# Designing a nanobody against an HTH arsR-type domain-containing protein

Our target is an HTH arsR-type domain-containing protein from Actinomycetes: MTLTRAERIELLQAVADPVRWAVLEELADTTKCVCDIRKRVPVPANLLSYHLKVLRDTGLVTATRRGRWIDYALADDARRLMHAALPGGPAEGPA

Our starting nanobody, numbered sequentially along its chain, is: QVQLQESGGGLVQAGGSLRLSCAASGNSSNFFSMGWYRQAPGKEREFVAAILLSGTTEYADSVKGRFTISRDNAKNTVYLQMNSLKPEDTAVYYCASRPQGYWGQGTQVTVSS

The predicted pose of the binder on its target:
Amino acid sequence: MTLTRAERIELLQAVADPVRWAVLEELADTTKCVCDIRKRVPVPANLLSYHLKVLRDTGLVTATRRGRWIDYALADDARRLMHAALPGGPAEGPA
Amino acid sequence: QVQLQESGGGLVQAGGSLRLSCAASGNSSNFFSMGWYRQAPGKEREFVAAILLSGTTEYADSVKGRFTISRDNAKNTVYLQMNSLKPEDTAVYYCASRPQGYWGQGTQVTVSS
Repeated sequence: MTLTRAERIELLQAVADPVRWAVLEELADTTKCVCDIRKRVPVPANLLSYHLKVLRDTGLVTATRRGRWIDYALADDARRLMHAALPGGPAEGPA
Repeated sequence: QVQLQESGGGLVQAGGSLRLSCAASGNSSNFFSMGWYRQAPGKEREFVAAILLSGTTEYADSVKGRFTISRDNAKNTVYLQMNSLKPEDTAVYYCASRPQGYWGQGTQVTVSS
């Protein structure tokens, strides 16, 4: 399944935000809850929730409920998708 | 888990119309992109149309002006209105979500001359 041009552009738009960029860096190698993300990304919780929803809606992060907590992680294919979205980048391979 | 279910396929004469539906069910949020793909016997699955959560639409050149994709986010349903159908449009039509890559089981569309 190859990314369309519009999918590439909107995926890059989701990444191209200072808060979402910082969130992606915090999730690069580890799962974190909101409170742990906020230790390094000091924005109000409601604003962070908005940005996490944007990233989740693009498929770059996943949310998993753990009791009363929600744990966030990079999706398994998030790096591949971001690379495939770049102009002139590799096309997304078959699913 | 997310499940996609296509409906609305069938047999239609050339020049006719069909409307396909794809309903998403399960504990899912809105998908970034929803689309239609088709596969004729002996051919690779090919892109037909996509609609993003933003409302942006894209179409394969072969269907532009004849097919219209739309989405009802409240119902988690995507539609493909197919007008001016041609025998070349005969295929199994699949609904898909992106980037997660969930696929429906497909619905057969057969266009007779």

None of these binders has been made or tested, so every structure and outcome is computed rather than measured.

## The CDR2 and CDR3 loops

We begin with L53I, E58D and Q100R. In CDR2, the binder's Leu53 rests on target Asp57, and Glu58 hydrogen-bonds to Thr4 and the Ala6 backbone. In CDR3, Gln100 grazes target Gly59.

In this variant, the predicted bond with the target is stronger than at the start, so we keep all three mutations. Ile53 still meets Asp57, while the shorter Asp58 loses its hydrogen bonds. Arg100 gains a hydrogen bond to the Gly59 backbone and a salt bridge with target Asp77. That charge pair may explain the gain, though this design cannot isolate it.

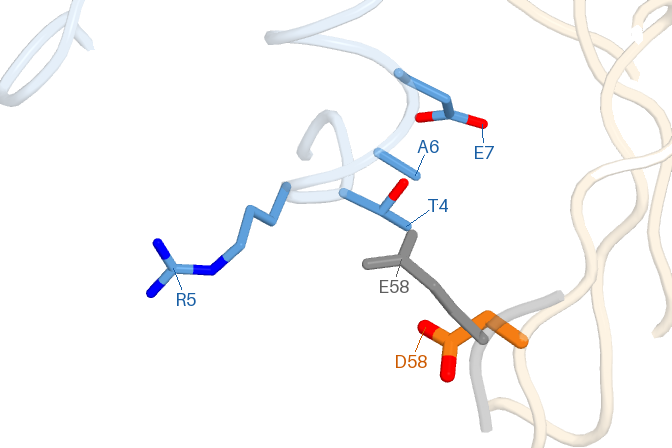
E58D beside target Thr4, Ala6 and Glu7, with the old side chain gray, the new one orange and target residues blue. The close-ups each come from a single predicted structure, whose polar contacts are dashed; some don't hold up in repeat predictions, and the text doesn't count them.

Now take P99K, G101L and Y102R in CDR3. Pro99 sits against target Leu81, while Gly101 and Tyr102 brush target Met1. By the model's reckoning, this is a much weaker binder than the best design so far. No reliable pose emerges, so we have no new contacts to read. Lysine may be a poor neighbor for the hydrophobic Leu81.

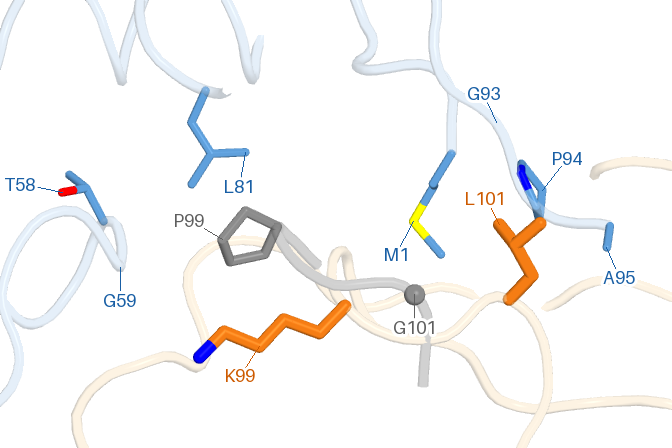
P99K and G101L laid onto the earlier design's pose, near target Met1 and Leu81.

Next come S54E and R98H. The binder's Ser54 hydrogen-bonds to target Glu10, and Arg98 lies against Met1 and forms a salt bridge with Glu7. Relative to the best design so far, the pair is predicted to bind far worse, with no convincing placement. Glutamate could repel Glu10, and the shorter, mostly neutral histidine is unlikely to preserve the salt bridge.

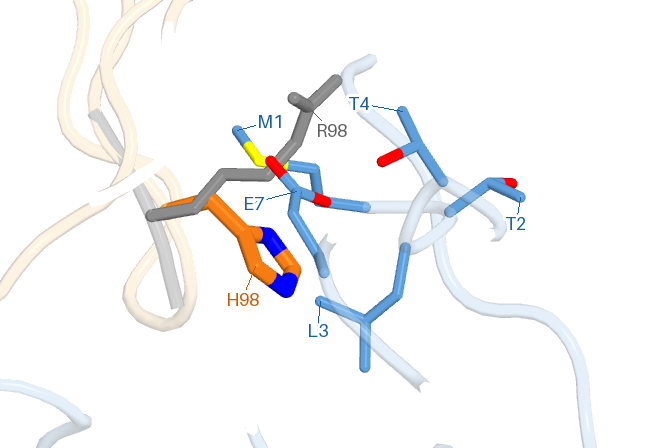
R98H laid onto the earlier design's pose, near target Met1 and Glu7.

R98W, P99R and R100H replace the residues that meet target Glu7, Leu81 and Asp77, respectively. The computed verdict is a much poorer binder, whose position is uncertain. Removing both salt-bridging arginines is a plausible cause, and the new arginine between them evidently does not compensate.

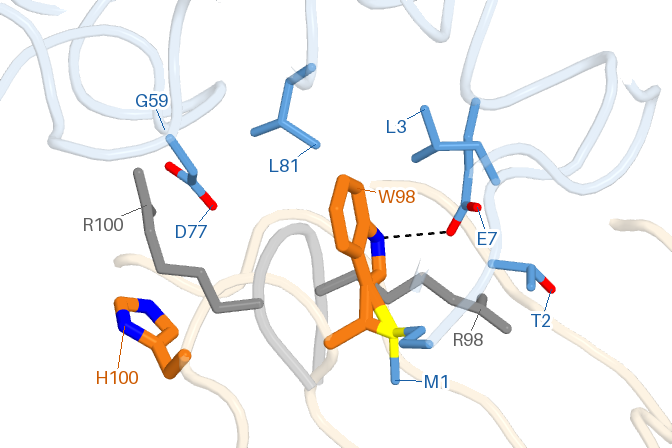
R98W and R100H with target Met1, Glu7, Gly59 and Asp77.

Consider S54K alone, replacing the serine that bonds to target Glu10. Here the predicted bond is far weaker than in the best design so far, and the model finds no dependable pose. You might expect lysine to pair with glutamate, but the result suggests that the size and placement of serine's hydroxyl matter more than opposite charge.

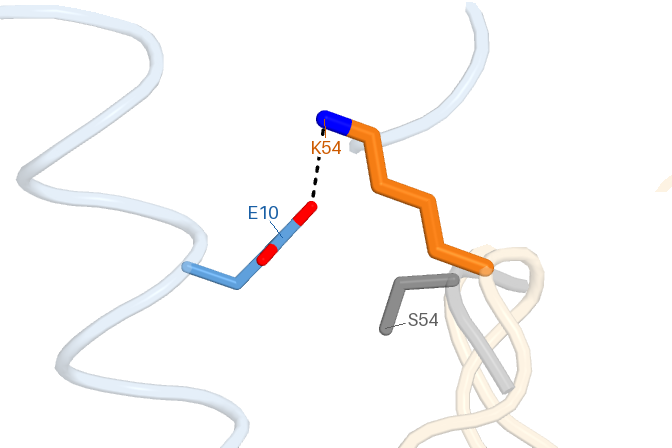
S54K beside target Glu10.

## Contacts across the three loops

We turn to S28D, R98N and P99E. Ser28, in CDR1, has no lasting target contact, while Arg98 pairs with target Glu7 and Pro99 touches Leu81. The model reckons this a much weaker binder and cannot place it with confidence. We have removed a positive charge and added two negative ones, which probably suits this acidic surface poorly.

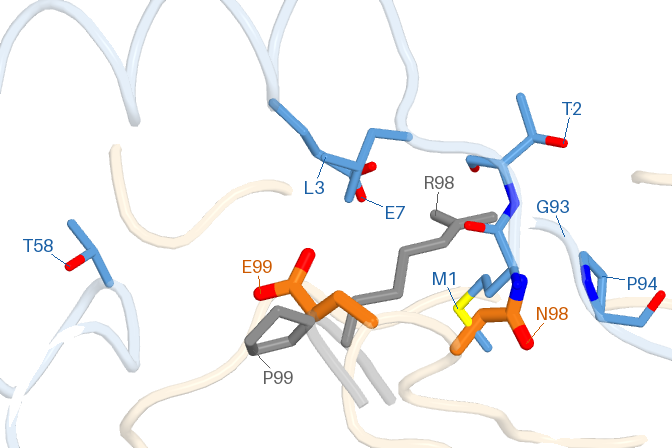
R98N and P99E laid onto the earlier design's pose, near target Met1, Glu7 and Thr58.

The next design combines S54G, D58E and R100Q. Ser54 bonds to target Glu10, Asp58 skims Thr4, and Arg100 holds Gly59 and Asp77. Against the best design so far, we predict far worse binding, without a settled pose. Two mutations merely restore starting residues, so suspicion falls on the missing serine hydroxyl, although losing Arg100 may contribute.

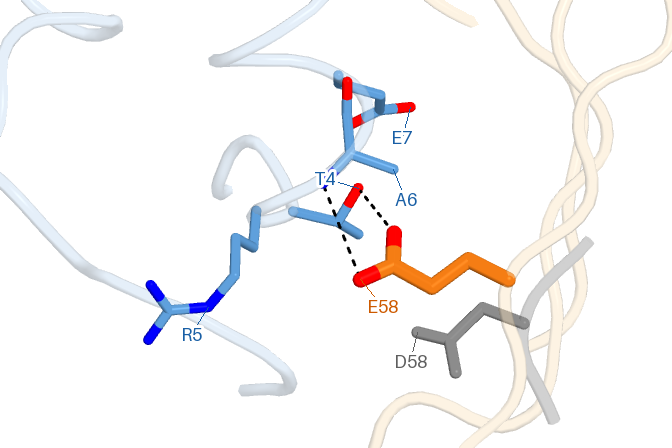
D58E beside target Thr4, Ala6 and Glu7.

What about L52Y with P99L? The binder's Leu52 nestles against Ala6, Glu7 and Glu10 on a target helix, and Pro99 meets Leu81. The prediction is a much worse binder, with no trustworthy pose. Tyrosine may be too bulky against that helix, but this pair cannot separate the two effects.

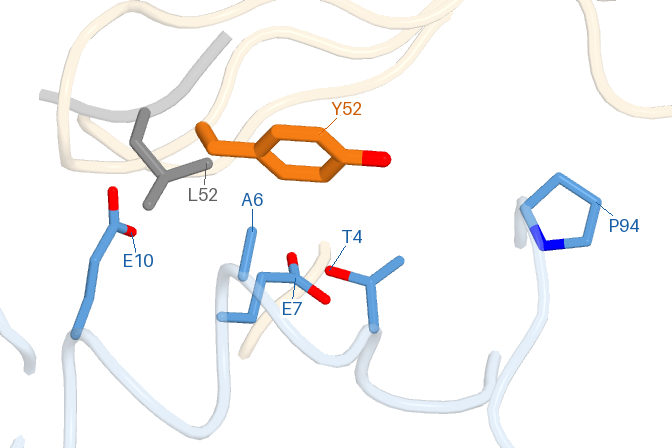
L52Y with target Ala6, Glu7 and Glu10.

Now we try S29I, S97N and P99R. Ser29 lightly touches target Arg56, Gly59, Val61 and Thr62, Ser97 brushes Met1, and Pro99 contacts Leu81. In this variant, the modelled bond is far weaker and the placement unresolved. A charge beside Leu81 is again a suspect, though either larger replacement for serine could also crowd the interface.

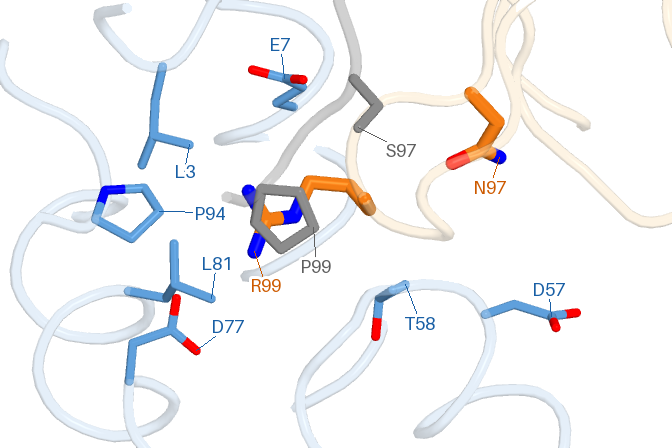
P99R and S97N with target Leu3, Glu7, Thr58 and Leu81 among the residues drawn.

## CDR3 beside Met1 and Leu81

G101D changes a glycine that only grazes the target's Met1. By the model's reckoning, this is a stronger binder than the best design so far, and we carry it forward. Asp101 now rests against Met1. A side chain offers contact surface that glycine lacks, and may also restrain the loop. The contacts show no particular role for its charge.

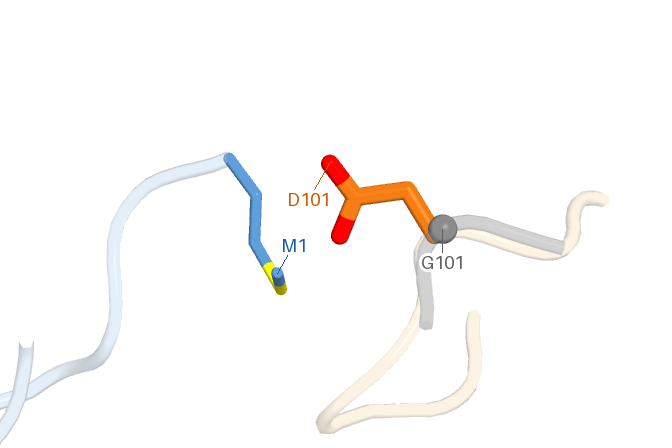
G101D beside target Met1.

To that we add A96V and P99L. Ala96 has no persistent target contact, and Pro99 lies against target Leu81. Relative to the best design so far, the pair is predicted to bind better, so both stay. Val96 just reaches Met1, and Leu99 keeps the Leu81 contact. Hydrophobic side chains plausibly suit both neighbors, but neither mutation can claim the credit alone. P99L also appeared with L52Y, which makes that tyrosine the likelier culprit there.

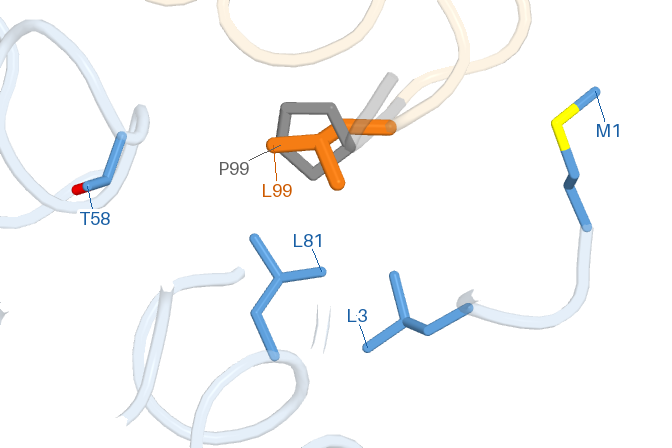
P99L with target Met1, Leu3, Thr58 and Leu81.

## CDR1 and CDR2 against the target helices

L52K replaces the leucine lying on target Ala6, Glu7 and Glu10. The computed verdict is a far worse binder, which the model cannot confidently position. Despite the two glutamates nearby, this site seems to need leucine's compact, nonpolar shape more than a positive charge.

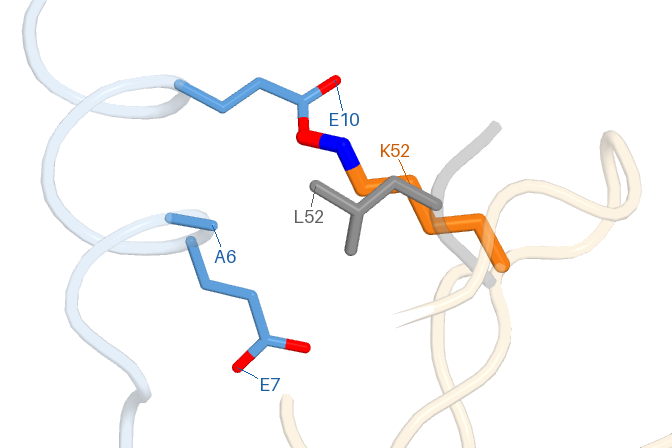
L52K with target Ala6, Glu7 and Glu10.

Next are F32L, I53F and S54L. Phe32, in CDR1, spans target Glu7, Glu10, Leu11, Asp57 and Thr58. Ile53 touches Asp57, and Ser54 bonds to Glu10. The predicted bond is much weaker than in the best design so far, and no clear pose appears. Losing the broad aromatic ring, adding bulk beside Asp57 and removing the hydroxyl could each be responsible.

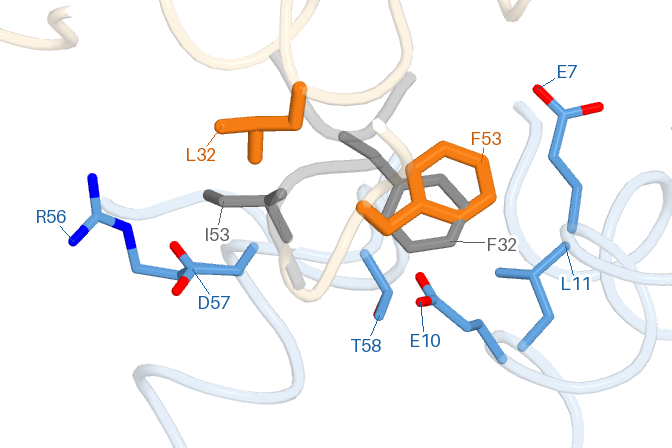
F32L and I53F with target Glu7, Glu10, Leu11, Asp57 and Thr58.

S29G and F32G remove the serine near target Arg56 and Thr62, along with the ring that spans both helices. The model reckons this a far weaker binder, though it does give a pose. Gly29 makes only faint contacts, and Gly32 forms a backbone hydrogen bond with target Asp57. The binder's Ile53 and Ser54 gain hydrogen bonds to Glu10 involving backbone atoms, while Thr56 loses its bond there. These new bonds apparently cannot replace the ring's packing, and two glycines may also loosen the loop.

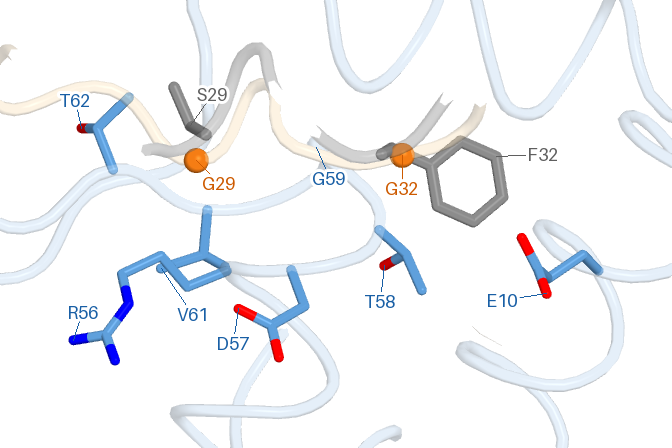
F32G and S29G with target Glu10, Arg56, Asp57, Thr58 and Thr62.

F32L with L52Q alters two nonpolar residues that both lie on target Glu7 and Glu10. Relative to the best design so far, we expect far worse binding, and the pose is undetermined. A smaller side chain at 32 and a polar one at 52 probably weaken their shared patch.

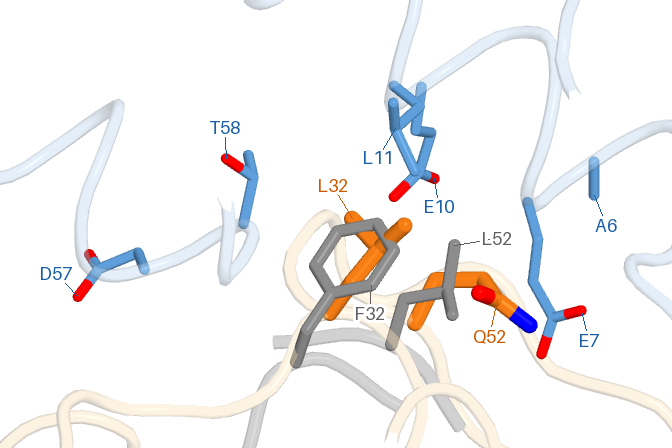
F32L and L52Q with target Ala6, Glu7, Glu10, Leu11 and Thr58.

## Around the target's Asp77

Consider D58I, R100V and D101E. Asp58 now has no stable target contact, Arg100 holds target Gly59 and Asp77, and Asp101 touches Met1. The prediction is a much poorer binder. Yet Ile58 gains contacts with target Thr4, Ala6 and Pro94, Leu99 reaches Leu3, Glu7 and Leu11, and Glu101 still meets Met1. Val100, however, only skims Asp77. The extra packing seemingly fails to make up for the arginine's polar bonds.

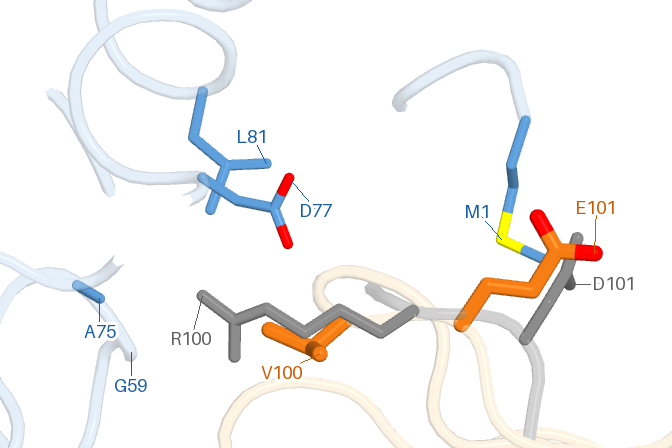
R100V and D101E with target Met1, Gly59, Asp77 and Leu81.

R100Q on its own replaces that same partner of target Gly59 and Asp77. In this variant, the predicted bond is weaker than in the best design so far. Gln100 makes no lasting contact, and the binder's Asp101 slips off Met1. This isolates the arginine's contribution, which most likely comes from its reach and positive charge.

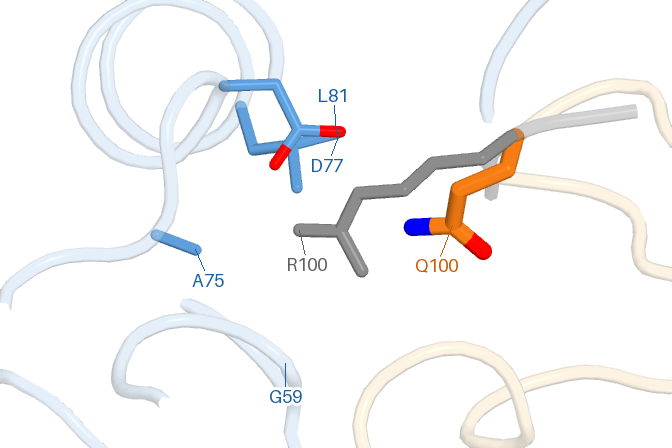
R100Q with target Gly59, Ala75, Asp77 and Leu81.

## What this target wants

The best design overall carries L53I, E58D, A96V, P99L, Q100R and G101D. It is predicted to bind far better than the start, with moderate confidence in the modelled interface.

Its sequence is: QVQLQESGGGLVQAGGSLRLSCAASGNSSNFFSMGWYRQAPGKEREFVAAILISGTTDYADSVKGRFTISRDNAKNTVYLQMNSLKPEDTAVYYCVSRLRDYWGQGTQVTVSS

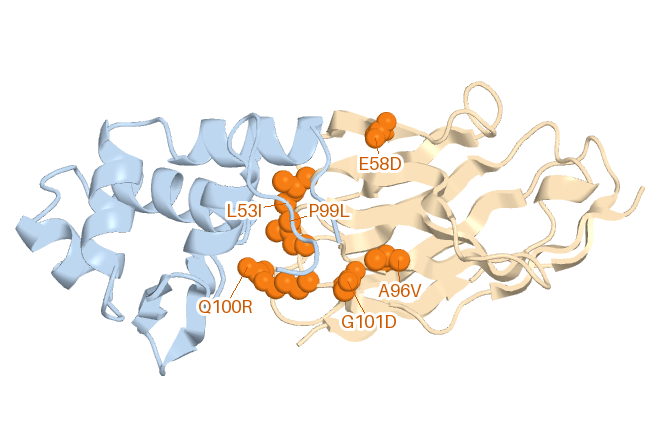
The whole final complex, with the target pale blue, the binder pale orange and side chains that differ from the start as orange spheres.

The predictions favor broad nonpolar packing on the target's helices: an aromatic Phe32 across Glu7, Glu10, Leu11, Asp57 and Thr58, Leu52 beside Ala6, and Ile53 against Asp57. Around this patch, they retain small hydroxyl side chains, with Ser33 bonding to target Glu7, and Ser54 and Thr56 to Glu10.

In CDR3, they favor Arg98 paired with target Glu7 and Arg100 with Asp77, with a nonpolar residue between them facing Leu81. Asp101 joins Arg98 and the framework's Tyr37 against target Met1.

The clearest things to avoid, on the computed evidence, are lysine at 52 or 54 and glutamine in place of Arg100. Shrinking Phe32, replacing Arg98 and putting a charge at 99 also look unfavorable, though these appear only alongside other mutations. Positive charge seems to help on this acidic surface only where the side chain also fits.